The surface this binder covers is a patch of proline-rich loops, flanked by strand residues and one side of a helix, on a cupin domain-containing protein from Alphaproteobacteria. The binder is a 63-residue minibinder with two helices.

Target sequence: MTPSITLTPASDIDTLWVIRDRVRFSGQLGGTQAVMLEVEVPPGATVPVHRHVSPELYRVLSGEVVFTTLVDGLERQMTGRAGDVLDVPSGAPHGYANNSGRPAEMLVVVDRTMAAFFRDLGTTVAAEGPPSEAELARVGEACARHGISFCATSDAPTA

Starting binder sequence: NEEEKKKRKEAAWDLLKLGLRQAGYELRKAIKKGNSDDSLKKIKKILEMIKRYKKKYMPIINE

Modelled complex:
Amino acid sequence: MTPSITLTPASDIDTLWVIRDRVRFSGQLGGTQAVMLEVEVPPGATVPVHRHVSPELYRVLSGEVVFTTLVDGLERQMTGRAGDVLDVPSGAPHGYANNSGRPAEMLVVVDRTMAAFFRDLGTTVAAEGPPSEAELARVGEACARHGISFCATSDAPTA
Amino acid sequence: NEEEKKKRKEAAWDLLKLGLRQAGYELRKAIKKGNSDDSLKKIKKILEMIKRYKKKYMPIINE
């Protein structure tokens, strides 16, 4: 049996919203764990510093994203702009925010475990405004189910 | 056990931070739109949501 190729029209690509990010499940590299995602990070969207066993690879396609990690318990930030690549090894603390007034777009390669987390947490309707209590609880529960840990930081919340 | 208690406190802290950071962005956006009845209603709703985050998570953090 000769293997065949498949072209998936863009309109058929699954789209879910994870917290505030729009995540398109663009494809999976056959025979591997690699899953390709396209992620739009709207202005103001934020993902707190967290860690997990799954590694991740980010490429910023447009706009800018501030990435945060921890070095010796202290936050270290790096601004990613179009063309820049962030490598997140297994267990590395990471988070990001779009502090600009414009959307940012990223290509993100993850494994099947992380993709399952995004599908579990994702919703079919975009959310706006401050997250509800139920929304925050859902984030915490999904993180617990999928082995995602938030990282303690010395950064005090600002009012 | 103590390890599970520590994890729960850390999760509650980070969920509180997530809520506050997103709400803070919304608050700054509403303030930028100026002093209108619509903007003031949004500000009031955002402040109420912040109170609810604190009510939900601070007890766990302070255990």
């Amino acid at each position: 049996m000769t293997p065949s190729i498949t072209l998936t029209p863009a309109s058929d690509i699954d789209t879910l919203w994870v917290i505030r990010d729009r995540v398109r499940f663009s494809g999976q590299l056959g025979g591997t764990q690699a899953v390709m995602l396209e992620v739009e990070v709207p202005p103001g969207a934020t993902v707190p510093v967290h860690r997990h066993v799954s590694p991740e690879l980010y490429r910023v396609l447009s706009g800018e994203v501030v990435f945060t990690t921890l070095v010796d318990g202290l936050e270290r930030q790096m601004t990613g702009r179009a063309g820049d690549v962030l490598d997140v090894p297994s267990g590395a603390p990471h988070g990001y925010a779009n502090n600009s007034g414009r959307p940012a777009e990223m290509l993100v390669v993850v494994d099947r475990t992380m993709a399952a987390f995004f599908r579990d947490l994702g919703t079919t309707v975009a959310a706006e405004g401050p997250p509800s209590e139920a929304e925050l609880a859902r984030v915490g529960e999904a993180c617990a189910r999928h082995g995602i840990s938030f990282c303690a930081t010395s950064d005090a919340p600002t009012a | 056990n103590e390890e599970e208690k520590k994890k729960r406190k850390e999760a509650a802290w980070d969920l509180l931070k997530l809520g506050l950071r997103q709400a803070g962005y919304e608050l700054r956006k509403a303030i930028k739109k100026g002093n209108s009845d619509d903007s003031l209603k949004k500000i009031k709703k955002i402040l109420e949501m912040i109170k609810r985050y604190k009510k939900k998570y601070m007890p766990i953090i302070n255990e």

All structures and effects on binding described here are computed, not measured. Each mutant is made from and compared with the reference, meaning the best design so far. Mutations are always in the binder.

## Mutant 1

Leu18, in the binder's first helix, rests against target Pro48 and Leu136. What does p.Leu18Gln do?

Result: The mutant is predicted to bind far worse and is set aside. It cannot be placed reliably on the target, probably because a polar amide is a poor partner for these nonpolar side chains.

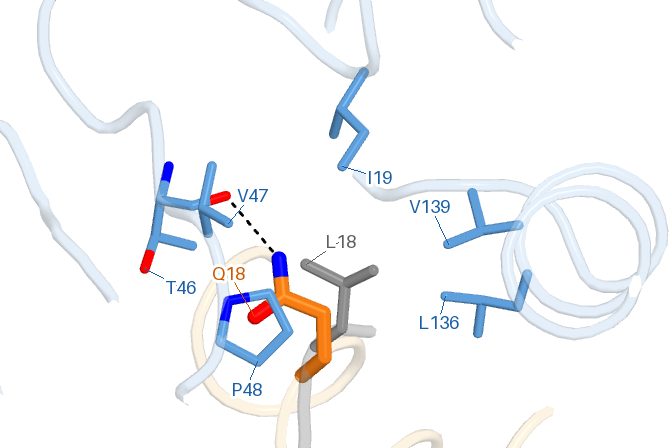
The site of p.Leu18Gln, with the old side chain gray, the new one orange and target residues, including Pro48 and Leu136, blue. Only one of the repeated predictions is pictured each time, with dashes for its possible hydrogen bonds; a bond that most other predictions lack is treated as absent in the text.

## Mutant 2

Binder Gly19 only grazes target Pro131 and Leu136. How does adding a side chain with p.Gly19Leu affect binding?

Result: It is predicted to weaken binding greatly, so glycine stays. No dependable bound structure emerges. The helix may lie too close to the target here to admit leucine.

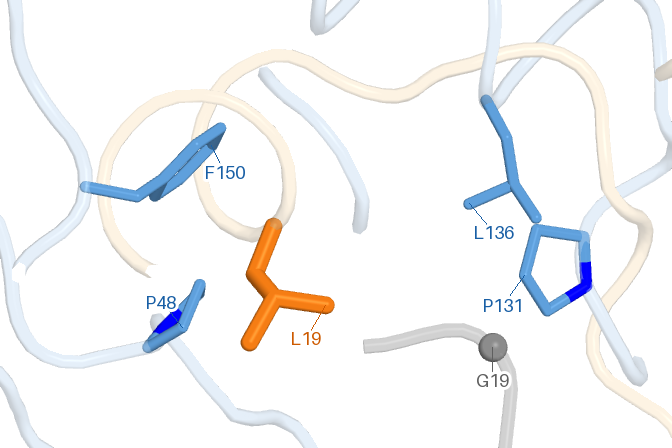
p.Gly19Leu laid onto the reference pose, with target Pro131 and Leu136.

## Mutant 3

Binder Leu15 contacts target Val139 and Gly140, while binder Lys17 hardly reaches target Cys151. What follows from p.Leu15Ser/p.Lys17Leu?

Result: This mutant is expected to be a stronger binder and becomes the reference. Ser15 touches target Leu136 and hydrogen-bonds to its backbone, and Leu17 meets target Pro48 and Phe150. Elsewhere, binder Tyr57 gains a hydrogen bond to the backbone of target Ala137. The new nonpolar packing plausibly helps, but this comparison cannot separate the two mutations.

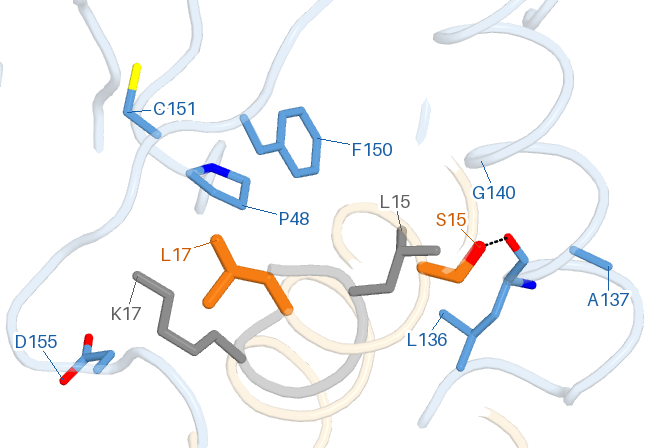
p.Leu15Ser/p.Lys17Leu with target Pro48, Leu136, Gly140 and Phe150.

## Mutant 4

Binder Leu20 touches target Pro157. On the binder's second helix, Tyr53 lies against target Pro131 and Leu136 and hydrogen-bonds to the Pro131 backbone. How does p.Leu20Tyr/p.Tyr53Val fare?

Result: The pair is predicted to destabilize the complex severely and is dropped. Tyr20 still touches target Pro157, but Val53 retains only target Leu136. Losing the hold on Pro131 is a likely cause, although Tyr20 may contribute.

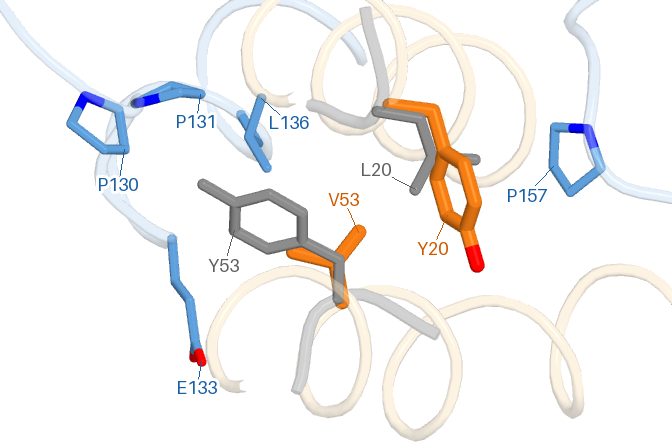
p.Leu20Tyr/p.Tyr53Val with target Pro131, Leu136 and Pro157.

## Mutant 5

Binder Ala11 sits against Gly140 in the target helix. What happens when p.Ala11Ser adds a hydroxyl?

Result: A much weaker binder is expected, and alanine remains. Ser11 hydrogen-bonds to the backbone of target Gly140 and Glu141, while binder Trp13 loses target Ala156 and Pro157. The new bonds may not repay the cost of stripping water from the hydroxyl.

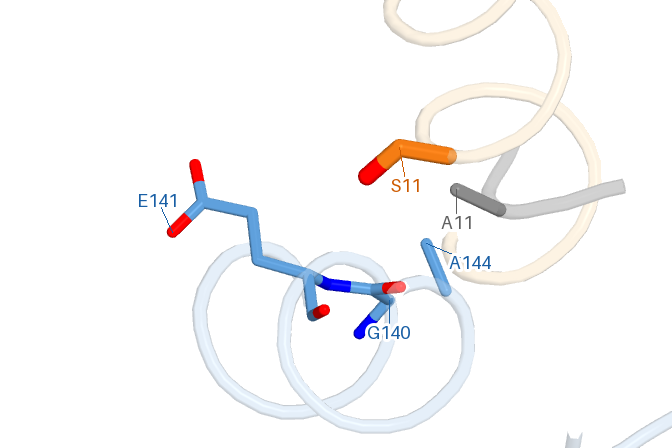
p.Ala11Ser beside target Gly140, Glu141 and Ala144.

## Mutant 6

Binder Asp14 touches target Phe150 and hydrogen-bonds to its backbone. What is the effect of p.Asp14Phe?

Result: The mutation is predicted to strengthen binding and is carried forward. The hydrogen bond goes, but the ring settles among target Pro48, His50, Val139, Cys143 and Phe150. This largely nonpolar pocket probably suits an aromatic ring better than a carboxylate, which is costly to bury.

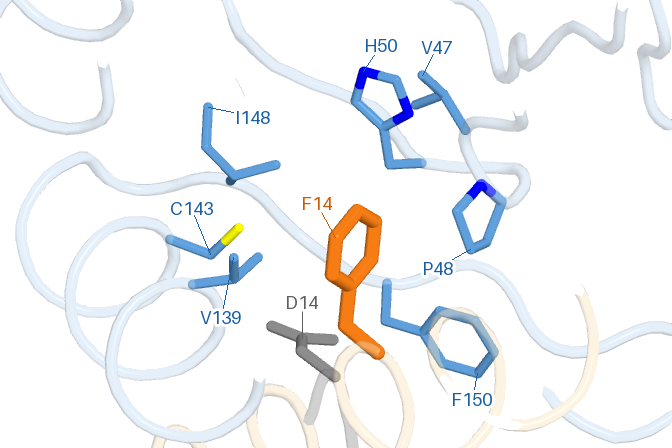
p.Asp14Phe among target Pro48, His50, Val139, Cys143 and Phe150.

## Mutant 7

Binder Tyr25 covers target Pro43 and Gly44. How does p.Tyr25Leu compare?

Result: It is predicted to bind worse, so the reference stands. Leu25 reaches Gly44 but not Pro43, and binder Arg21 loses target Pro48. A branched side chain may cover this stretch less well than a flat ring.

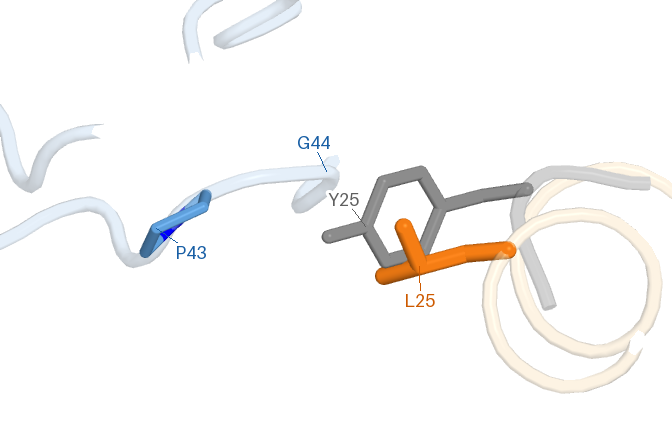
p.Tyr25Leu next to target Pro43 and Gly44.

## Mutant 8

Binder Ala11 adjoins target Gly140, while binder Tyr57 touches target Leu136 and hydrogen-bonds to the backbone of target Ala137. What does p.Ala11Asn/p.Tyr57Val bring?

Result: Binding is predicted to weaken sharply, and neither mutation is kept. With no trustworthy bound arrangement, the cause is uncertain. Asparagine may be too large or polar at position 11, as serine seems to be, but losing the tyrosine could also matter.

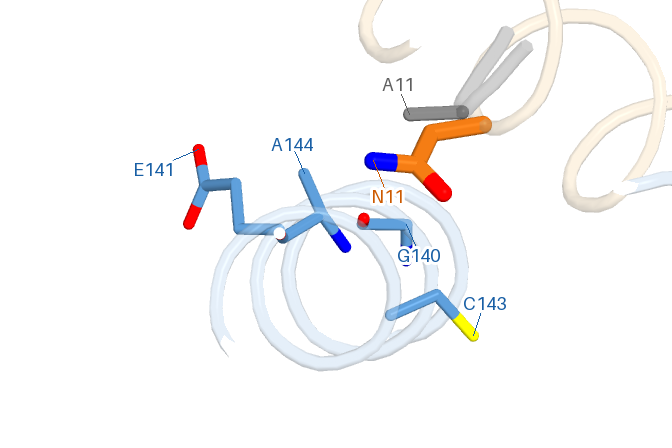
p.Ala11Asn superimposed on the reference pose, near target Gly140 and Ala144.

## Mutant 9

Binder Tyr25, lying over target Pro43 and Gly44, carries a hydroxyl on its ring. What if p.Tyr25Phe removes that group?

Result: Predicted binding is about the same, and tyrosine is retained. Phe25 keeps the same partners. Taken with the leucine mutant, this suggests that the ring matters and the hydroxyl adds little.

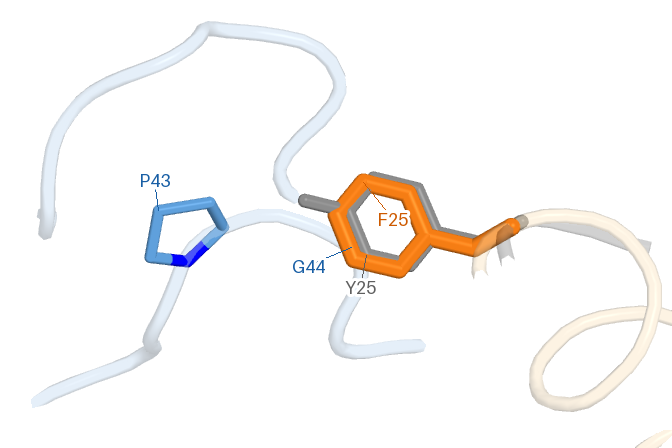
p.Tyr25Phe next to target Pro43 and Gly44.

## Mutant 10

Binder Ser15 touches target Leu136 and hydrogen-bonds to the target backbone at Leu136 and Gly140. How does p.Ser15Leu, a return to the starting residue, turn out?

Result: It is predicted to stabilize the complex and gives the new reference. Leu15 spans target Leu136, Val139 and Gly140, and binder Gln22 gains a hydrogen bond to the backbone of target Gly44. Covering this helix face seems worth more than serine's hydrogen bonds. By inference, the gain in mutant 3 probably comes from Leu17.

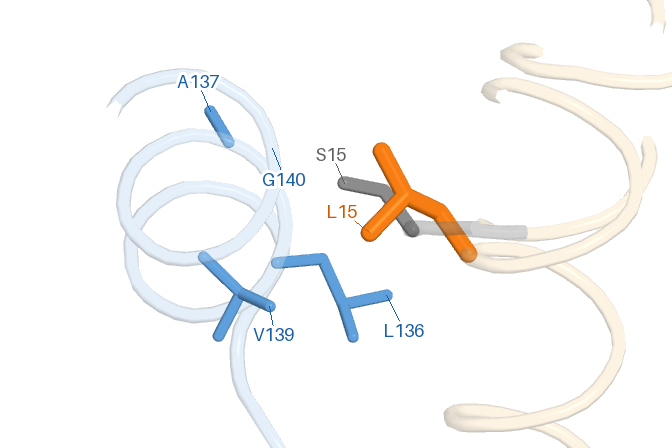
p.Ser15Leu with target Leu136, Val139 and Gly140.

## Mutant 11

Binder Tyr53 hydrogen-bonds to the backbone of target Pro131 and leans on that proline and on target Leu136. What comes of p.Tyr53Glu?

Result: The mutant is expected to be a far weaker binder and is discarded. Glu53 keeps only Leu136, and binder Arg52 loses target Glu133. Charged glutamate has no ring and cannot donate a hydrogen bond to a backbone carbonyl, which likely explains the drop. Target Glu133 may also repel it.

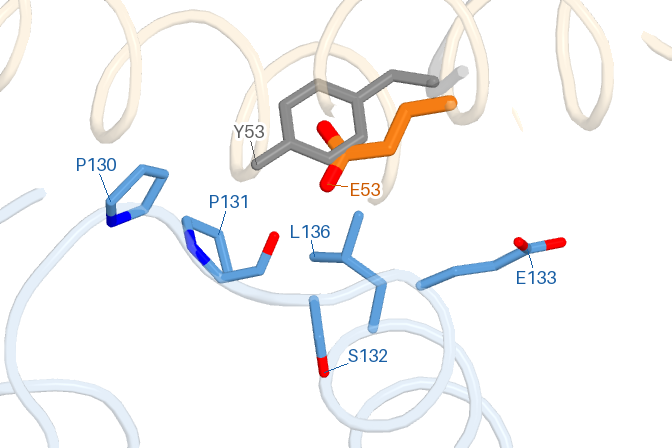
p.Tyr53Glu with target Pro131, Glu133 and Leu136.

## Mutant 12

Met49, in the binder's second helix, lies along target Pro130 and Ser132. How does the complex respond to p.Met49Phe?

Result: The change is predicted to destabilize it, so methionine stays. Phe49 touches target Pro131 instead, and despite some gains elsewhere, binder Leu15 loses target Leu136 and Val139. The rigid ring may shift the binder where flexible methionine adapts to the loop.

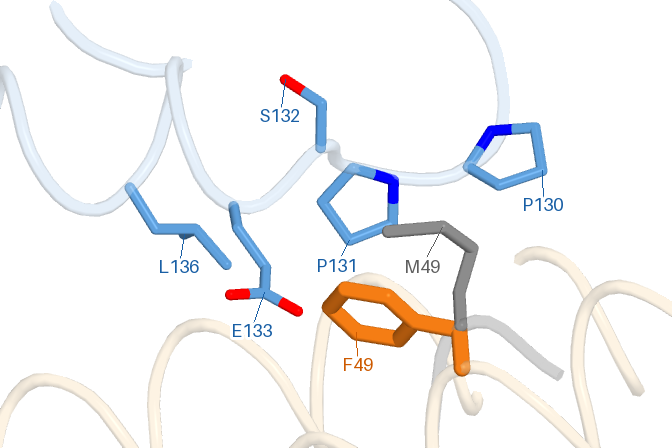
p.Met49Phe alongside target Pro130, Pro131 and Ser132.

## Mutant 13

Binder Leu18 now nestles among target Ile19, Thr46, Pro48, Leu136 and Val139, and binder Glu26 meets target Gly129 and Pro130. What does p.Leu18Tyr/p.Glu26Ser do?

Result: The double mutant is predicted to bind worse and is not adopted. Tyr18 hydrogen-bonds to target Arg20 and Glu135 but gives up Thr46 and Val139, while Ser26 keeps only Pro130. Lost packing at either position could outweigh the new bonds.

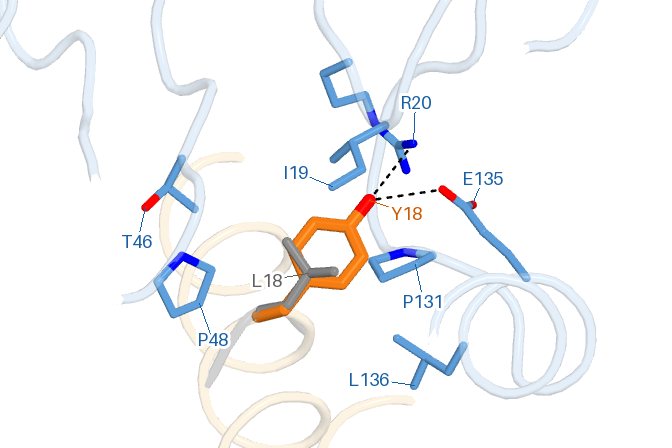
p.Leu18Tyr with target Ile19, Arg20, Pro48, Glu135 and Leu136.

## Mutant 14

Ile61, near the binder's C terminus, has no lasting contact with the target. Does p.Ile61Val alter anything?

Result: Binding is predicted to be essentially unchanged, and the reference holds. Val61 touches target Pro157, but such a peripheral contact probably contributes little.

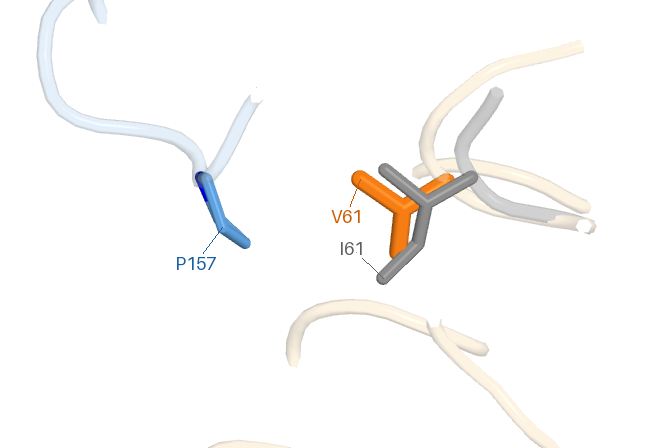
p.Ile61Val near target Pro157.

## Mutant 15

Binder Lys56 just brushes target Glu133. What is the consequence of p.Lys56His?

Result: The mutant is expected to bind about as well, and lysine stays. His56 is likewise in only marginal contact with Glu133, suggesting that neither residue forms an important charge pair.

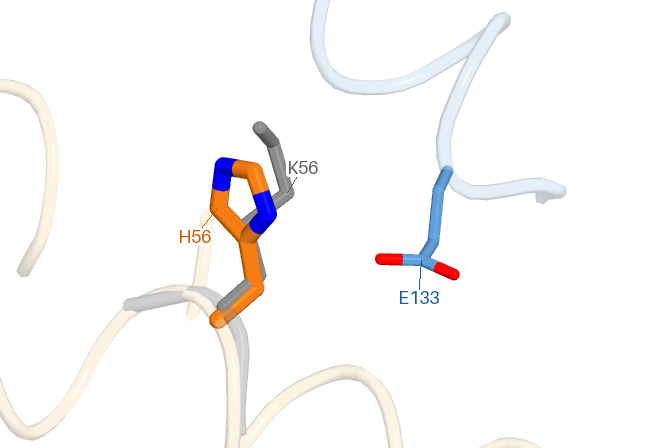
p.Lys56His near target Glu133.

## Mutant 16

Binder Gln22 hydrogen-bonds to the backbone of target Gly44 and touches target Thr46 and Pro131. How does the nonpolar replacement p.Gln22Met perform?

Result: No real difference in binding is predicted, so glutamine remains. Met22 lacks the hydrogen bond but contacts target Ile19, Arg20 and Pro131. The new packing may offset the loss.

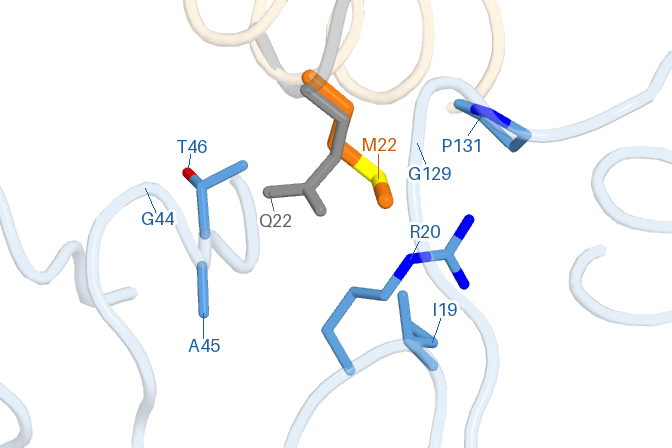
p.Gln22Met with target Ile19, Arg20, Gly44 and Pro131.

## Mutant 17

Binder Gln22 reaches target Gly44, Thr46 and Pro131 with a fairly long side chain. What if p.Gln22Val shortens it?

Result: Predicted binding stays level, and the reference is unchanged. Val22 touches target Arg20 and Pro131. Glutamine, methionine and valine all meet this proline, so the hydrogen bond to Gly44 appears dispensable.

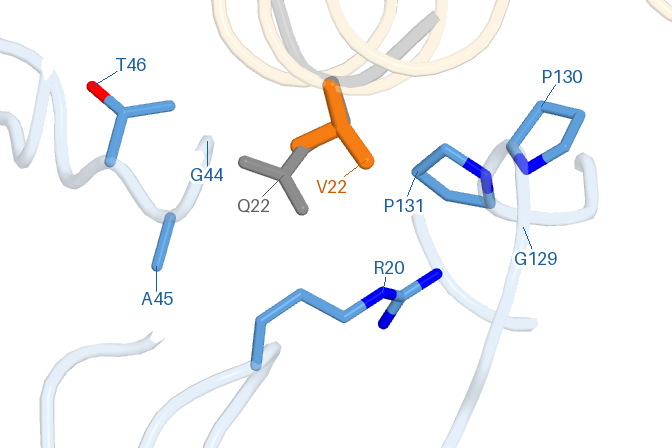
p.Gln22Val with target Arg20, Gly44, Thr46 and Pro131.

## Mutant 18

Binder Tyr53 bridges target Pro131 and Leu136, with a hydrogen bond to the proline's backbone. Where does p.Tyr53Leu leave the design?

Result: It is predicted to weaken binding, so tyrosine is kept. Leu53 holds Leu136 but loses Pro131, as valine and glutamate do. Hydrophobicity alone seems insufficient, though these mutants do not separate the ring's role from the hydroxyl's.

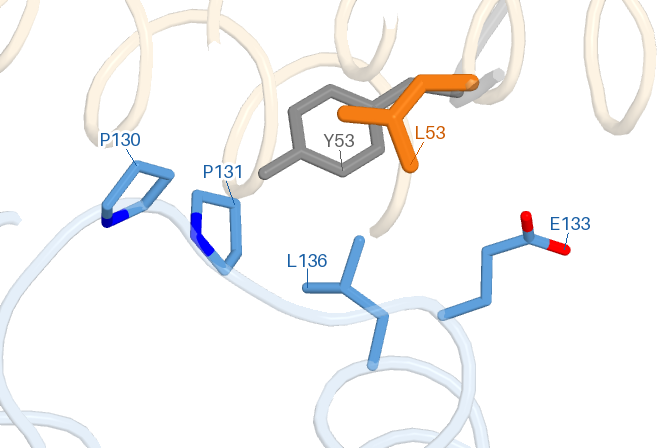
p.Tyr53Leu with target Pro130, Pro131 and Leu136.

## What the target wants

The best design overall is mutant 10, which differs from the start by p.Asp14Phe/p.Lys17Leu and is predicted to bind far better.

Its sequence: NEEEKKKRKEAAWFLLLLGLRQAGYELRKAIKKGNSDDSLKKIKKILEMIKRYKKKYMPIINE

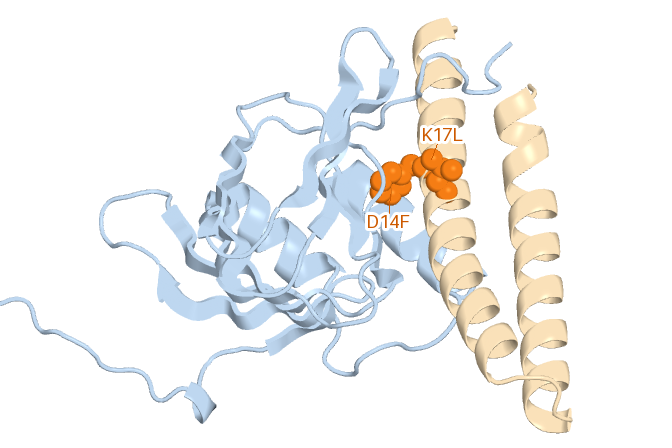
The final complex, with the target pale blue, the binder pale orange and the side chains from p.Asp14Phe/p.Lys17Leu as orange spheres.

The predictions favor a nonpolar face on the binder's first helix. Phe14 fits beside target Pro48, His50 and Phe150, Leu15 covers the target helix, and Leu18 lies between target Pro48 and Leu136. Leu17 probably adds to this face, although it is never tested alone. Binder position 25 does best with an aromatic ring over target Pro43 and Gly44. On the second helix, the predictions favor flexible Met49 beside target Pro130, and Tyr53 for its packing and hydrogen bond at target Pro131. Binder positions 22, 56 and 61 tolerate the substitutions tried.

The changes to avoid are added bulk at binder Gly19, a larger or polar residue in place of binder Ala11, and polar side chains at binder positions 14, 15 and 18. On this surface, the predictions generally favor snug nonpolar packing over hydrogen bonds gained at its expense.